Substitutions in an antibody Fv against the molybdopterin synthase sulfur carrier subunit

The starting design was an antibody Fv, modelled against the sulfur carrier subunit of molybdopterin synthase and held there mainly by heavy-chain CDR-H2 and light-chain CDR-L3. All structures and all judgments of binding here came from computation, not measurement.

Target sequence: MSINVLFFARYSEAVGWDSLEVEGDFATVEDLRKTLAADPGFEVLNETSLMCARNQELCNLDEPLQAGDEVAFFPPVTGG

Starting design: VH: DVKLQESGGGLVQPGGSLKLSCAASGFTFSDYDFSWVRQTPEKRLEWVAYIRTNANIMYYPDTVKGRFTISRDNAKNTLYLQMNSLKEDTAMYYCARLVDDPYYGRIKFVWGAGTTVTVSS VL: DIQMTQSPSSLSASLGGKVTITCKASQDVMKYLAWYQHKPGKGPRLLIHYADILEPGIPSRFSGSGSGRDYSFSISNLEPEDIATYYCLQTLLNGTFGGGTKLEIK

Co-folded model of the target and the binder:
């Protein structure tokens, strides 16, 4: 299945891309996160504070995925 | 010697399709990420596609997303760019190997000589 | 996307002279900035990465500097082989090139 993955804030700078097309078999957002985080350059996705959204709605890592979904990963908002 | 040789360019009508190839030699192809970068007639350089070593992670800018598909055949040491629905895409197309610098550089390119695509009625 | 404004678009200089080219980014690119040389009939050649680190085999008359949004590239003691178009590239996010600078030797 193909998933569109978005990265926001400092995660996009850490990865070097603000969006990627990812191919694979992912039952949940966690499956996607774990697969990416194992790849060099995506280690930021191992942060315990990581937030995610599926199709522009905040979700937990156990959220089920379907082909063509959009998943965003981002850090919590921090105070200045 | 690192070599990147693009082919498959030519003249095509608007709405048409072309598939570019890049044959690579002189290094372990499967160890590297690749990109296609184009130079427009106005001499601007634009990144048009990116693919990681395992061919599961790709990037496309909005200008080509949905029309272009990057792919690789690690057994044949060949990178591809399928270009569909061609419109304002006239350019010299370069295959580029990404060279990692673990300390300071994020992405460094080693480039081929390019192949020309002309979209004209 | 991060826009790169490269100046000048063209310039002409004498052999043995010095030229300076600038790139300004629309945001801080944290020194993830490279300089490329492009001659007709060849692929671009990497000269400098991380704003100021000279690539192996590149003559020391090429140099780069800068941080944040403002970067400069210089060639001292100009030689005929320096006739080329020069480009900056930011690699912090999505990679974008400057518009290029055509160098002629008079």
């Amino acid at each position: 299945m193909s998933i569109n993955v978005l990265f926001f804030a400092r995660y996009s700078e850490a990865v070097g891309w603000d969006s990627l097309e990812v191919e694979g078999d992912f039952a949940t957002v966690e499956d996607l996160r774990k697969t990416l985080a194992a790849d060099p350059g995506f280690e930021v996705l191992n942060e315990t504070s990581l937030m995610c959204a599926r199709n522009q709605e905040l979700c937990n890592l156990d959220e089920p995925l379907q082909a063509g979904d959009e998943v965003a990963f981002f850090p919590p908002v921090t105070g200045g | 010697d690192v070599k990147l040789q693009e082919s498959g360019g030519g003249l095509v009508q608007p709405g048409g399709s072309l598939k570019l190839s890049c044959a690579a030699s002189g290094f372990t192809f499967s160890d590297y990420d690749f990109s296609w970068v184009r130079q427009t007639p106005e001499k601007r350089l634009e990144w048009v596609a990116y693919i990681r070593t395992n061919a599961n992670i790709m990037y496309y800018p909005d200008t080509v997303k949905g029309r272009f598909t990057i792919s690789r055949d690690n057994a044949k040491n060949t990178l591809y760019l399928q270009m569909n629905s061609l419109k304002e895409d006239t350019a010299m197309y370069y295959c580029a190997r990404l060279v990692d610098d673990p300390y300071y550089g994020r992405i460094k390119f080693v480039w081929g000589a390019g192949t020309t695509v002309t979209v004209s009625s | 996307d991060i826009q790169m404004t490269q100046s000048p678009s063209s310039l002409s200089a004498s052999l043995g002279g010095k030229v300076t080219i600038t790139c300004k980014a629309s945001q801080d690119v944290m020194k993830y900035l490279a300089w490329y040389q492009h001659k007709p009939g060849k692929g671009p050649r990497l000269l400098i990465h991380y704003a100021d680190i000279l690539e192996p085999g590149i003559p020391s008359r090429f140099s780069g500097s800068g941080s944040g949004r403002d970067y400069s590239f210089s060639i001292s003691n100009l030689e005929p082989e320096d006739i080329a178009t020069y480009y900056c590239l930011q690699t912090l996010l999505n990679g974008t090139f400057g518009g290029g600078t055509k160098l002629e030797i008079k």

Numbering runs sequentially along each chain, not by an antibody scheme, and residues without a chain label are the target's.

Heavy-chain W47, Y50 and Y59 and light-chain L93 gathered around W17, in a target loop where light-chain N94 hydrogen-bonded to G16 and D18. Heavy-chain N56 and M58 paired backbone to backbone with strand residues E23 and E21. Heavy-chain I57 lay against L20, V22, L36 and F42, and heavy-chain R52 formed a salt bridge with D39 in another loop. Each step was compared with the parent sequence, meaning the best design up to that point.

The first step was heavy-chain Y50K + light-chain N94S. The tyrosine had rested on W17, and the asparagine had bonded to G16 and D18. This binder was predicted to be a far weaker hit than the parent sequence, and it could not be placed reliably on the target. Lysine offers W17 no ring and serine has less reach than asparagine, so either could have been responsible.

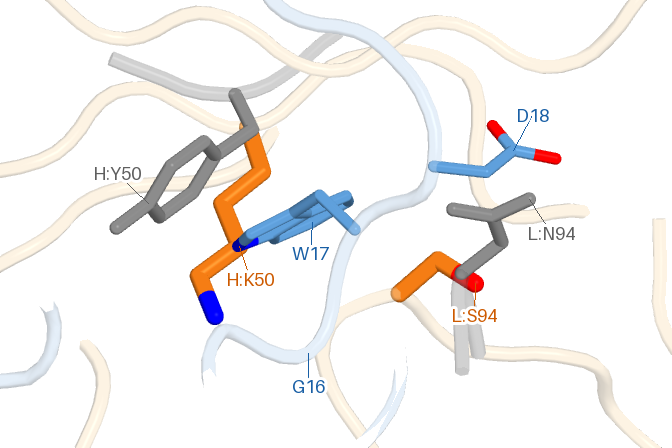
Heavy-chain Y50K + light-chain N94S are laid onto the parent pose near G16, W17 and D18, with old side chains gray, new ones orange and target residues blue. Each close-up shows one of several predicted models, with close polar atoms joined by dashes; the text follows the consensus of the predictions, so the two can differ.

Light-chain L54Y changed a CDR-L2 leucine that had no consistent contact with the target. The variant was predicted to bind about as strongly as the parent sequence. Tyrosine did not engage the target either, which probably explains the indifference, and leucine stayed.

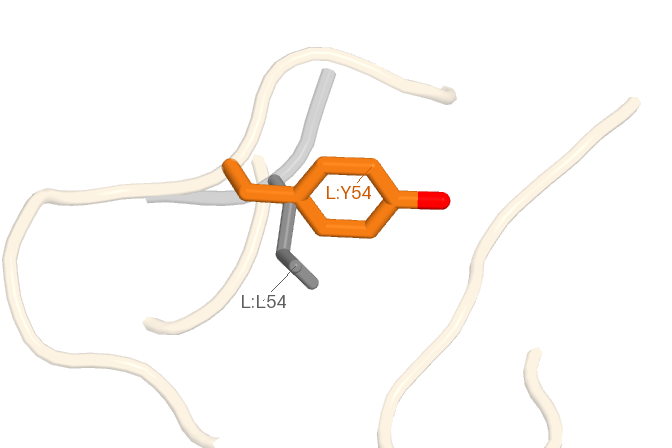
Light-chain L54Y is shown, with no target residue close enough to draw.

Heavy-chain N56S + light-chain L92Y + light-chain N94Y replaced, respectively, the backbone partner of E23, a leucine against E13, and the asparagine bonded to G16 and D18. The predicted interaction suffered greatly, and no dependable pose emerged. A bulky tyrosine may not fit where asparagine met the target loop, though its effect was not isolated.

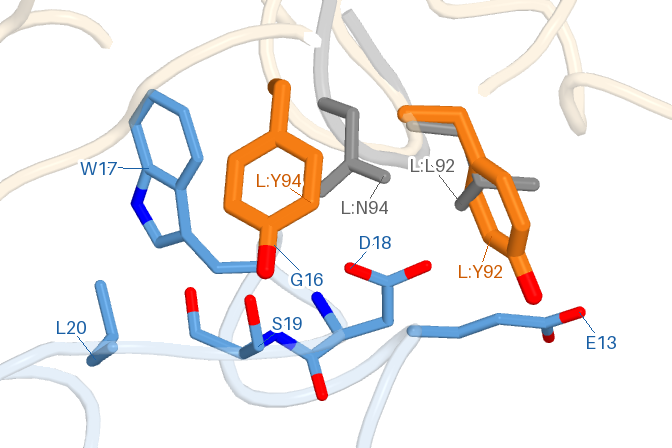
Light-chain L92Y + N94Y are laid onto the parent pose near E13, G16, W17 and D18.

Heavy-chain F109D altered a CDR-H3 phenylalanine that made no lasting target contact. The variant was computed to be affinity-enhancing and became the parent sequence. The aspartate also stayed clear of the target, but heavy-chain R106 now lay against W17 and hydrogen-bonded to the G16 backbone, while light-chain Q27 bonded to E13. The benefit was presumably indirect, perhaps a rearrangement of CDR-H3 that brought the arginine into place.

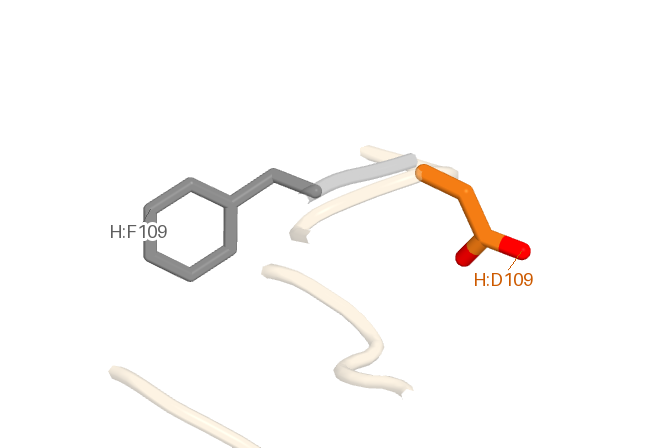
Heavy-chain F109D is shown, with no target residue within drawing range.

Heavy-chain Y50F + R106T changed two neighbors of W17, the arginine also being bonded to G16. The predicted effect on binding was severely detrimental, leaving no trustworthy pose. Threonine is probably too short to stand in for arginine, although the missing tyrosine hydroxyl may also have mattered.

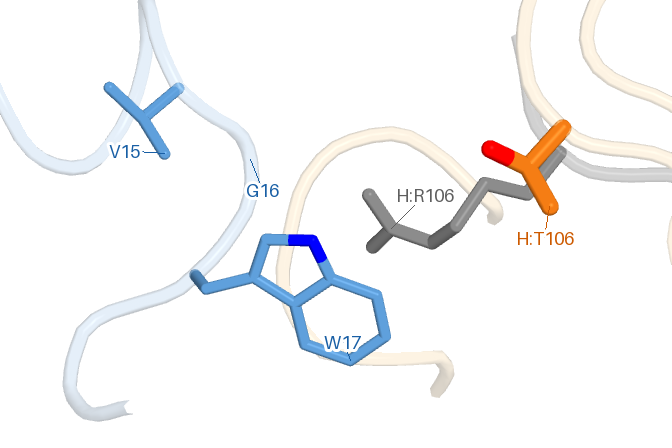
Heavy-chain R106T is laid onto the parent pose near V15, G16 and W17.

Heavy-chain Y59I replaced another tyrosine lying against W17. In silico, it lowered affinity sharply. Isoleucine still touched W17 and also reached L20, light-chain N94 met W17, and heavy-chain R106 moved its backbone hydrogen bond from G16 to V15. These contacts do not explain the loss, but a branched aliphatic group may be a poor substitute for tyrosine's broad, flat ring beside a tryptophan.

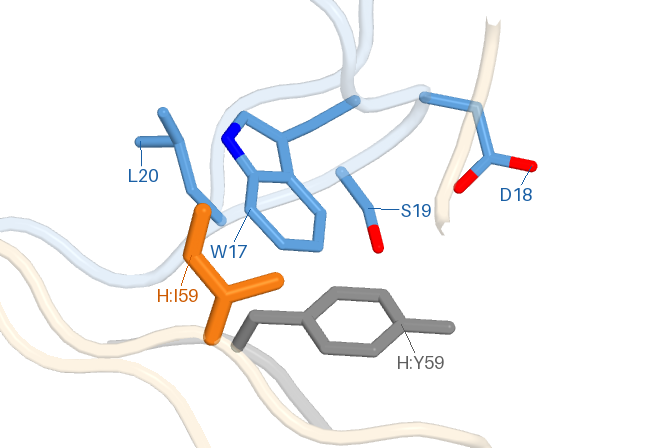
Heavy-chain Y59I is shown with W17, D18, S19 and L20.

Heavy-chain R52H + heavy-chain Y59Q + light-chain N94H changed the residues engaging D39, W17 and the G16/D18 pair, respectively. The result was a much weaker predicted hit than the parent sequence. Heavy-chain H52 touched D39 and F42 and bonded to the P40 backbone, but formed no salt bridge. The glutamine bonded to S19, and heavy-chain N54 to D39. Light-chain H94 kept the G16 backbone bond but lost D18, and heavy-chain R106 left G16 and W17. The new polar contacts apparently could not offset the disruption around W17.

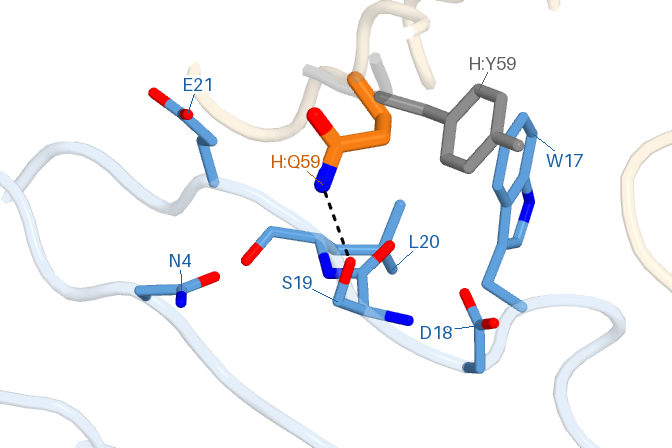
Heavy-chain Y59Q is shown with W17, D18, S19, L20 and E21.

Heavy-chain R52K + M58Q replaced the arginine paired with D39 and the methionine lying along E21. The variant was expected to bind far less strongly than the parent sequence. Lysine touched D39 and F42 without a salt bridge, so keeping the charge did not keep the interaction. Glutamine retained the backbone bond to E21 but not the packing, while heavy-chain I57 lost F42 and heavy-chain R106 lost its G16 bond. Looser packing may have contributed.

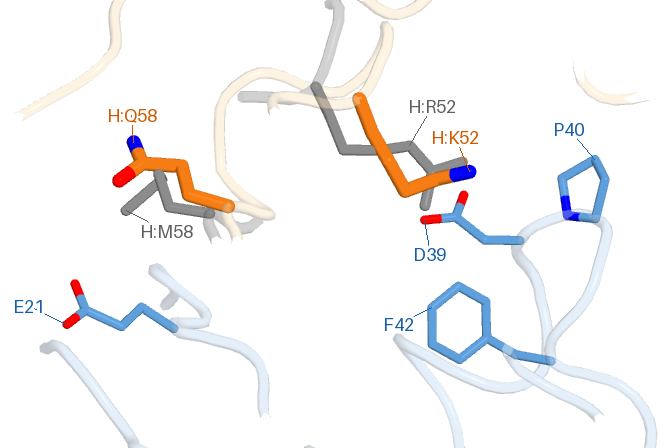
Heavy-chain R52K + M58Q are shown with E21, D39, P40 and F42.

Heavy-chain M58F + light-chain L92F replaced that same methionine on E21 and a leucine that now only grazed E13 and G16. The modelled interaction benefited, and both substitutions entered the parent sequence. Heavy-chain F58 preserved the backbone bond and packing at E21, and light-chain F92 settled against E13, though light-chain Q27 lost its bond there. Flat rings can cover the methylene groups of glutamates, a plausible reason for the gain, but neither substitution was tested alone.

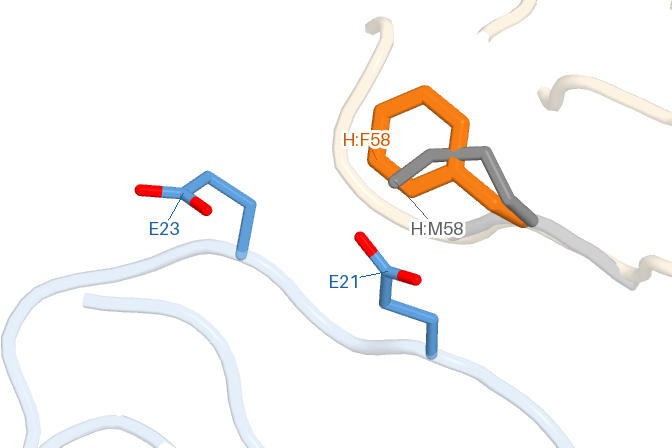
Heavy-chain M58F is shown with E21 and E23.

Light-chain F92Y added a hydroxyl to the ring resting on E13. It was predicted to be affinity-preserving, and the parent sequence kept phenylalanine. Tyrosine maintained the packing and added a hydrogen bond to E13. Such a bond may gain little when both partners must give up water to form it.

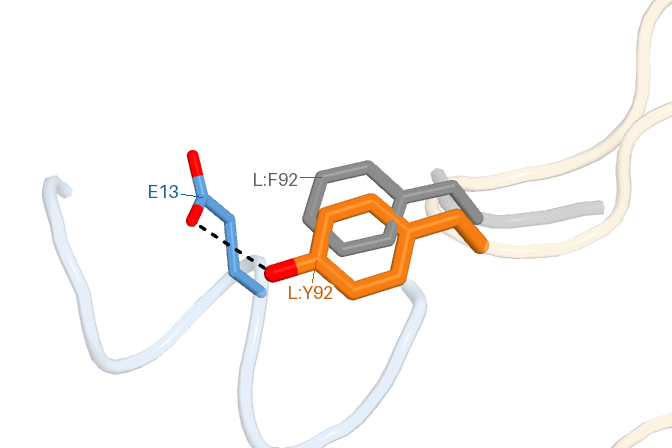
Light-chain F92Y is shown with E13.

Heavy-chain Y50F + heavy-chain I57V + light-chain L93Y changed the tyrosine on W17, the isoleucine against L20, L36 and F42, and the leucine touching S12, W17 and D18. The computed effect on binding was strongly detrimental. Phenylalanine still met W17, but valine reached only L20 and V22, light-chain Y93 exchanged S12 for G16, and heavy-chain R106 lost its G16 bond. The smaller valine may have underfilled the hydrophobic patch, though the blame could not be divided.

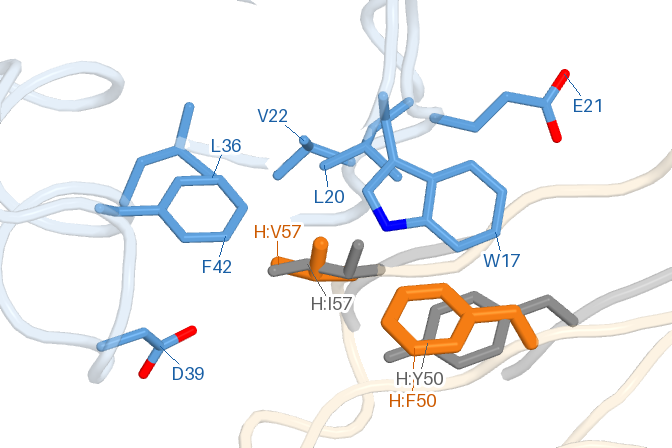
Heavy-chain Y50F + I57V are shown with W17, L20, V22, L36 and F42.

Heavy-chain R52L + R106M replaced one arginine bonded to D39 and the P40 backbone, and another engaging G16 and W17. In silico, the pair cut affinity steeply. Leucine lay against D39 and F42 and methionine against W17, but the arginines' polar bonds disappeared, and heavy-chain I57 lost F42. Extra packing on S19 and E23 apparently did not make up for leaving a carboxylate and backbone carbonyls without these partners.

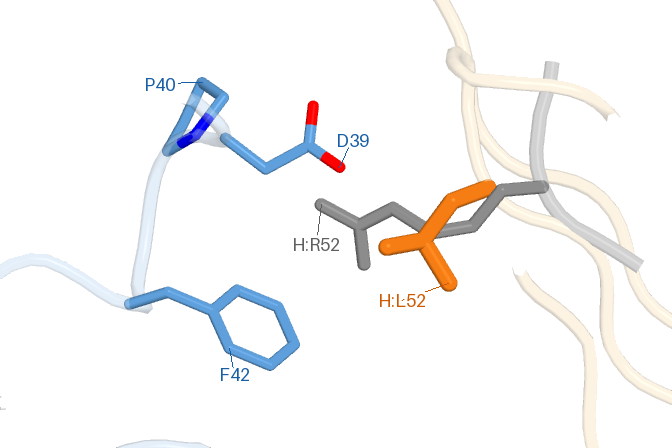
Heavy-chain R52L is shown with D39, P40 and F42.

Heavy-chain Y50A + R106G shortened the tyrosine on W17 and the arginine on G16 and W17. This binder was a weaker predicted hit than the parent sequence. Alanine still touched W17 and heavy-chain Y59 reached L20, but glycine had no sustained target contact. The tryptophan was probably less well enclosed.

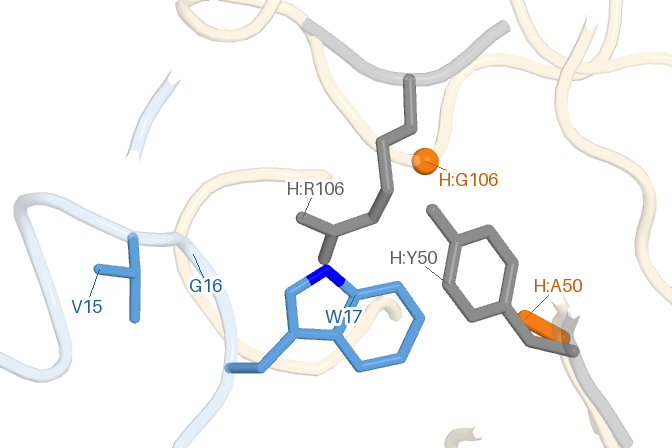
Heavy-chain Y50A + R106G are shown with V15, G16 and W17.

Heavy-chain Y50R + Y59H + R106L changed a trio that all flanked W17, with the arginine also holding G16. The variant was predicted to bind much less strongly than the parent sequence, and no reliable complex was obtained. Recasting so much of the tryptophan's surroundings probably destroyed the fit.

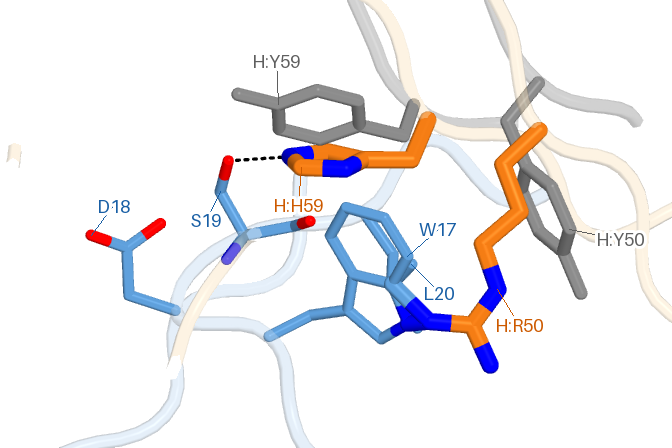
Heavy-chain Y50R + Y59H are shown with W17, D18, S19 and L20.

Heavy-chain I57Y + light-chain F92L + light-chain N94I changed the residues meeting the L20/L36/F42 patch, E13 and the G16/D18 pair, respectively. The modelled interaction suffered badly, with no convincing pose. Tyrosine may have crowded the patch, isoleucine has no side-chain hydrogen bond to offer D18, and the return to leucine removed the ring on E13.

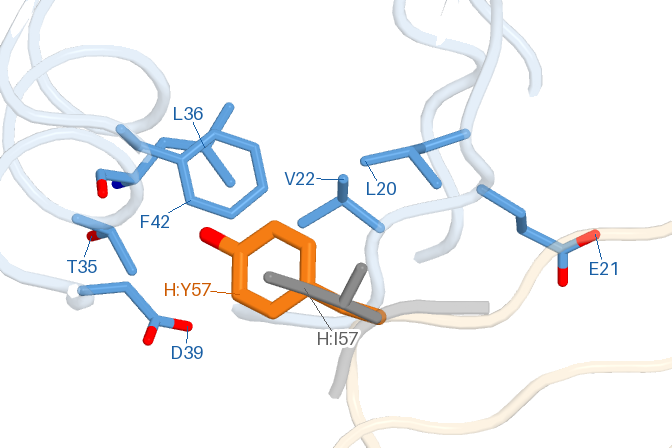
Heavy-chain I57Y is laid onto the parent pose near L20, V22, L36 and F42.

Heavy-chain R52N + heavy-chain D100Y + light-chain L93I replaced the arginine bonded to D39 and P40, a CDR-H3 aspartate with no regular target contact, and the leucine against S12, W17 and D18. The variant was predicted to be affinity-enhancing and became the parent sequence. Asparagine hydrogen-bonded to D39, tyrosine covered P40 and G41, and isoleucine added E13 to the leucine's contacts. Heavy-chain I57 gained D39, heavy-chain Y60 met E21, and heavy-chain R106 switched its bond from G16 to V15. The salt bridge was thus dispensable in this combination, perhaps because D39 kept a polar partner while a ring packed on the neighboring proline. No substitution could be credited individually.

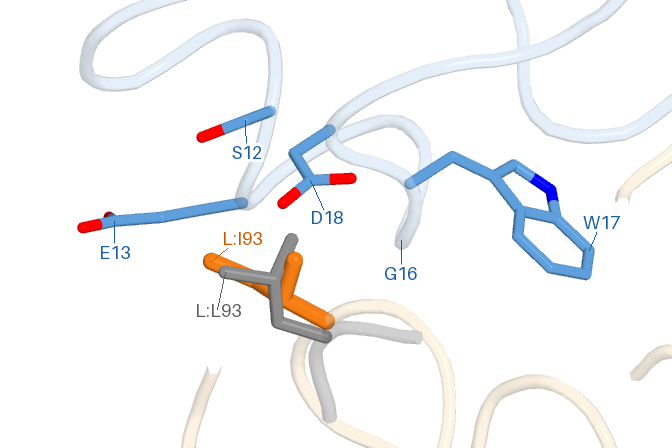
Light-chain L93I is shown with S12, E13, G16, W17 and D18.

That variant was the best overall, with a confidently modelled interface and far better predicted binding than the start. It carried heavy-chain R52N + M58F + D100Y + F109D and light-chain L92F + L93I.

Final design: VH: DVKLQESGGGLVQPGGSLKLSCAASGFTFSDYDFSWVRQTPEKRLEWVAYINTNANIFYYPDTVKGRFTISRDNAKNTLYLQMNSLKEDTAMYYCARLVYDPYYGRIKDVWGAGTTVTVSS VL: DIQMTQSPSSLSASLGGKVTITCKASQDVMKYLAWYQHKPGKGPRLLIHYADILEPGIPSRFSGSGSGRDYSFSISNLEPEDIATYYCLQTFINGTFGGGTKLEIK

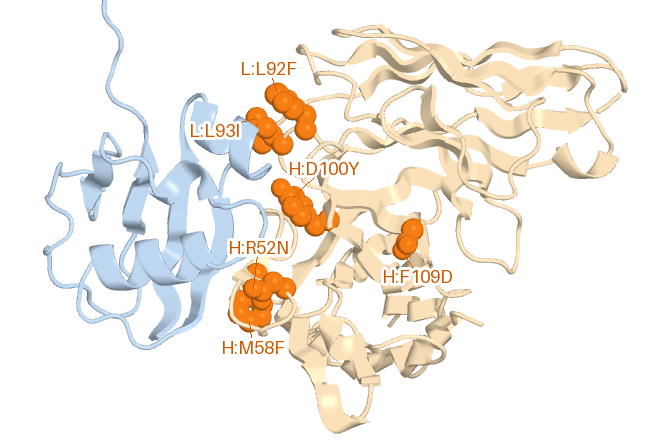
The whole final complex is shown with the target pale blue, the binder pale orange and side chains differing from the start as orange spheres.

The predictions favored a binder that enclosed W17 with heavy-chain W47, Y50, Y59 and R106 and an aliphatic residue at light-chain 93, while light-chain N94 hydrogen-bonded to G16 and D18. Along the target strand, they favored backbone pairing through heavy-chain 56 and 58, a ring at the latter, and heavy-chain I57 against L20, L36 and F42. E13 suited either phenylalanine or tyrosine at light-chain 92. The D39 loop suited a hydrogen-bonding side chain at heavy-chain 52, best as asparagine accompanied by heavy-chain Y100 over P40 and G41. Outside the contact surface, aspartate was preferred to phenylalanine at heavy-chain 109.

The clearest thing to avoid was trading heavy-chain Y59 for isoleucine. Every variant that replaced heavy-chain Y50, I57 or R106, or light-chain N94, also lost predicted affinity, but always alongside other substitutions, so those preferences remained less certain.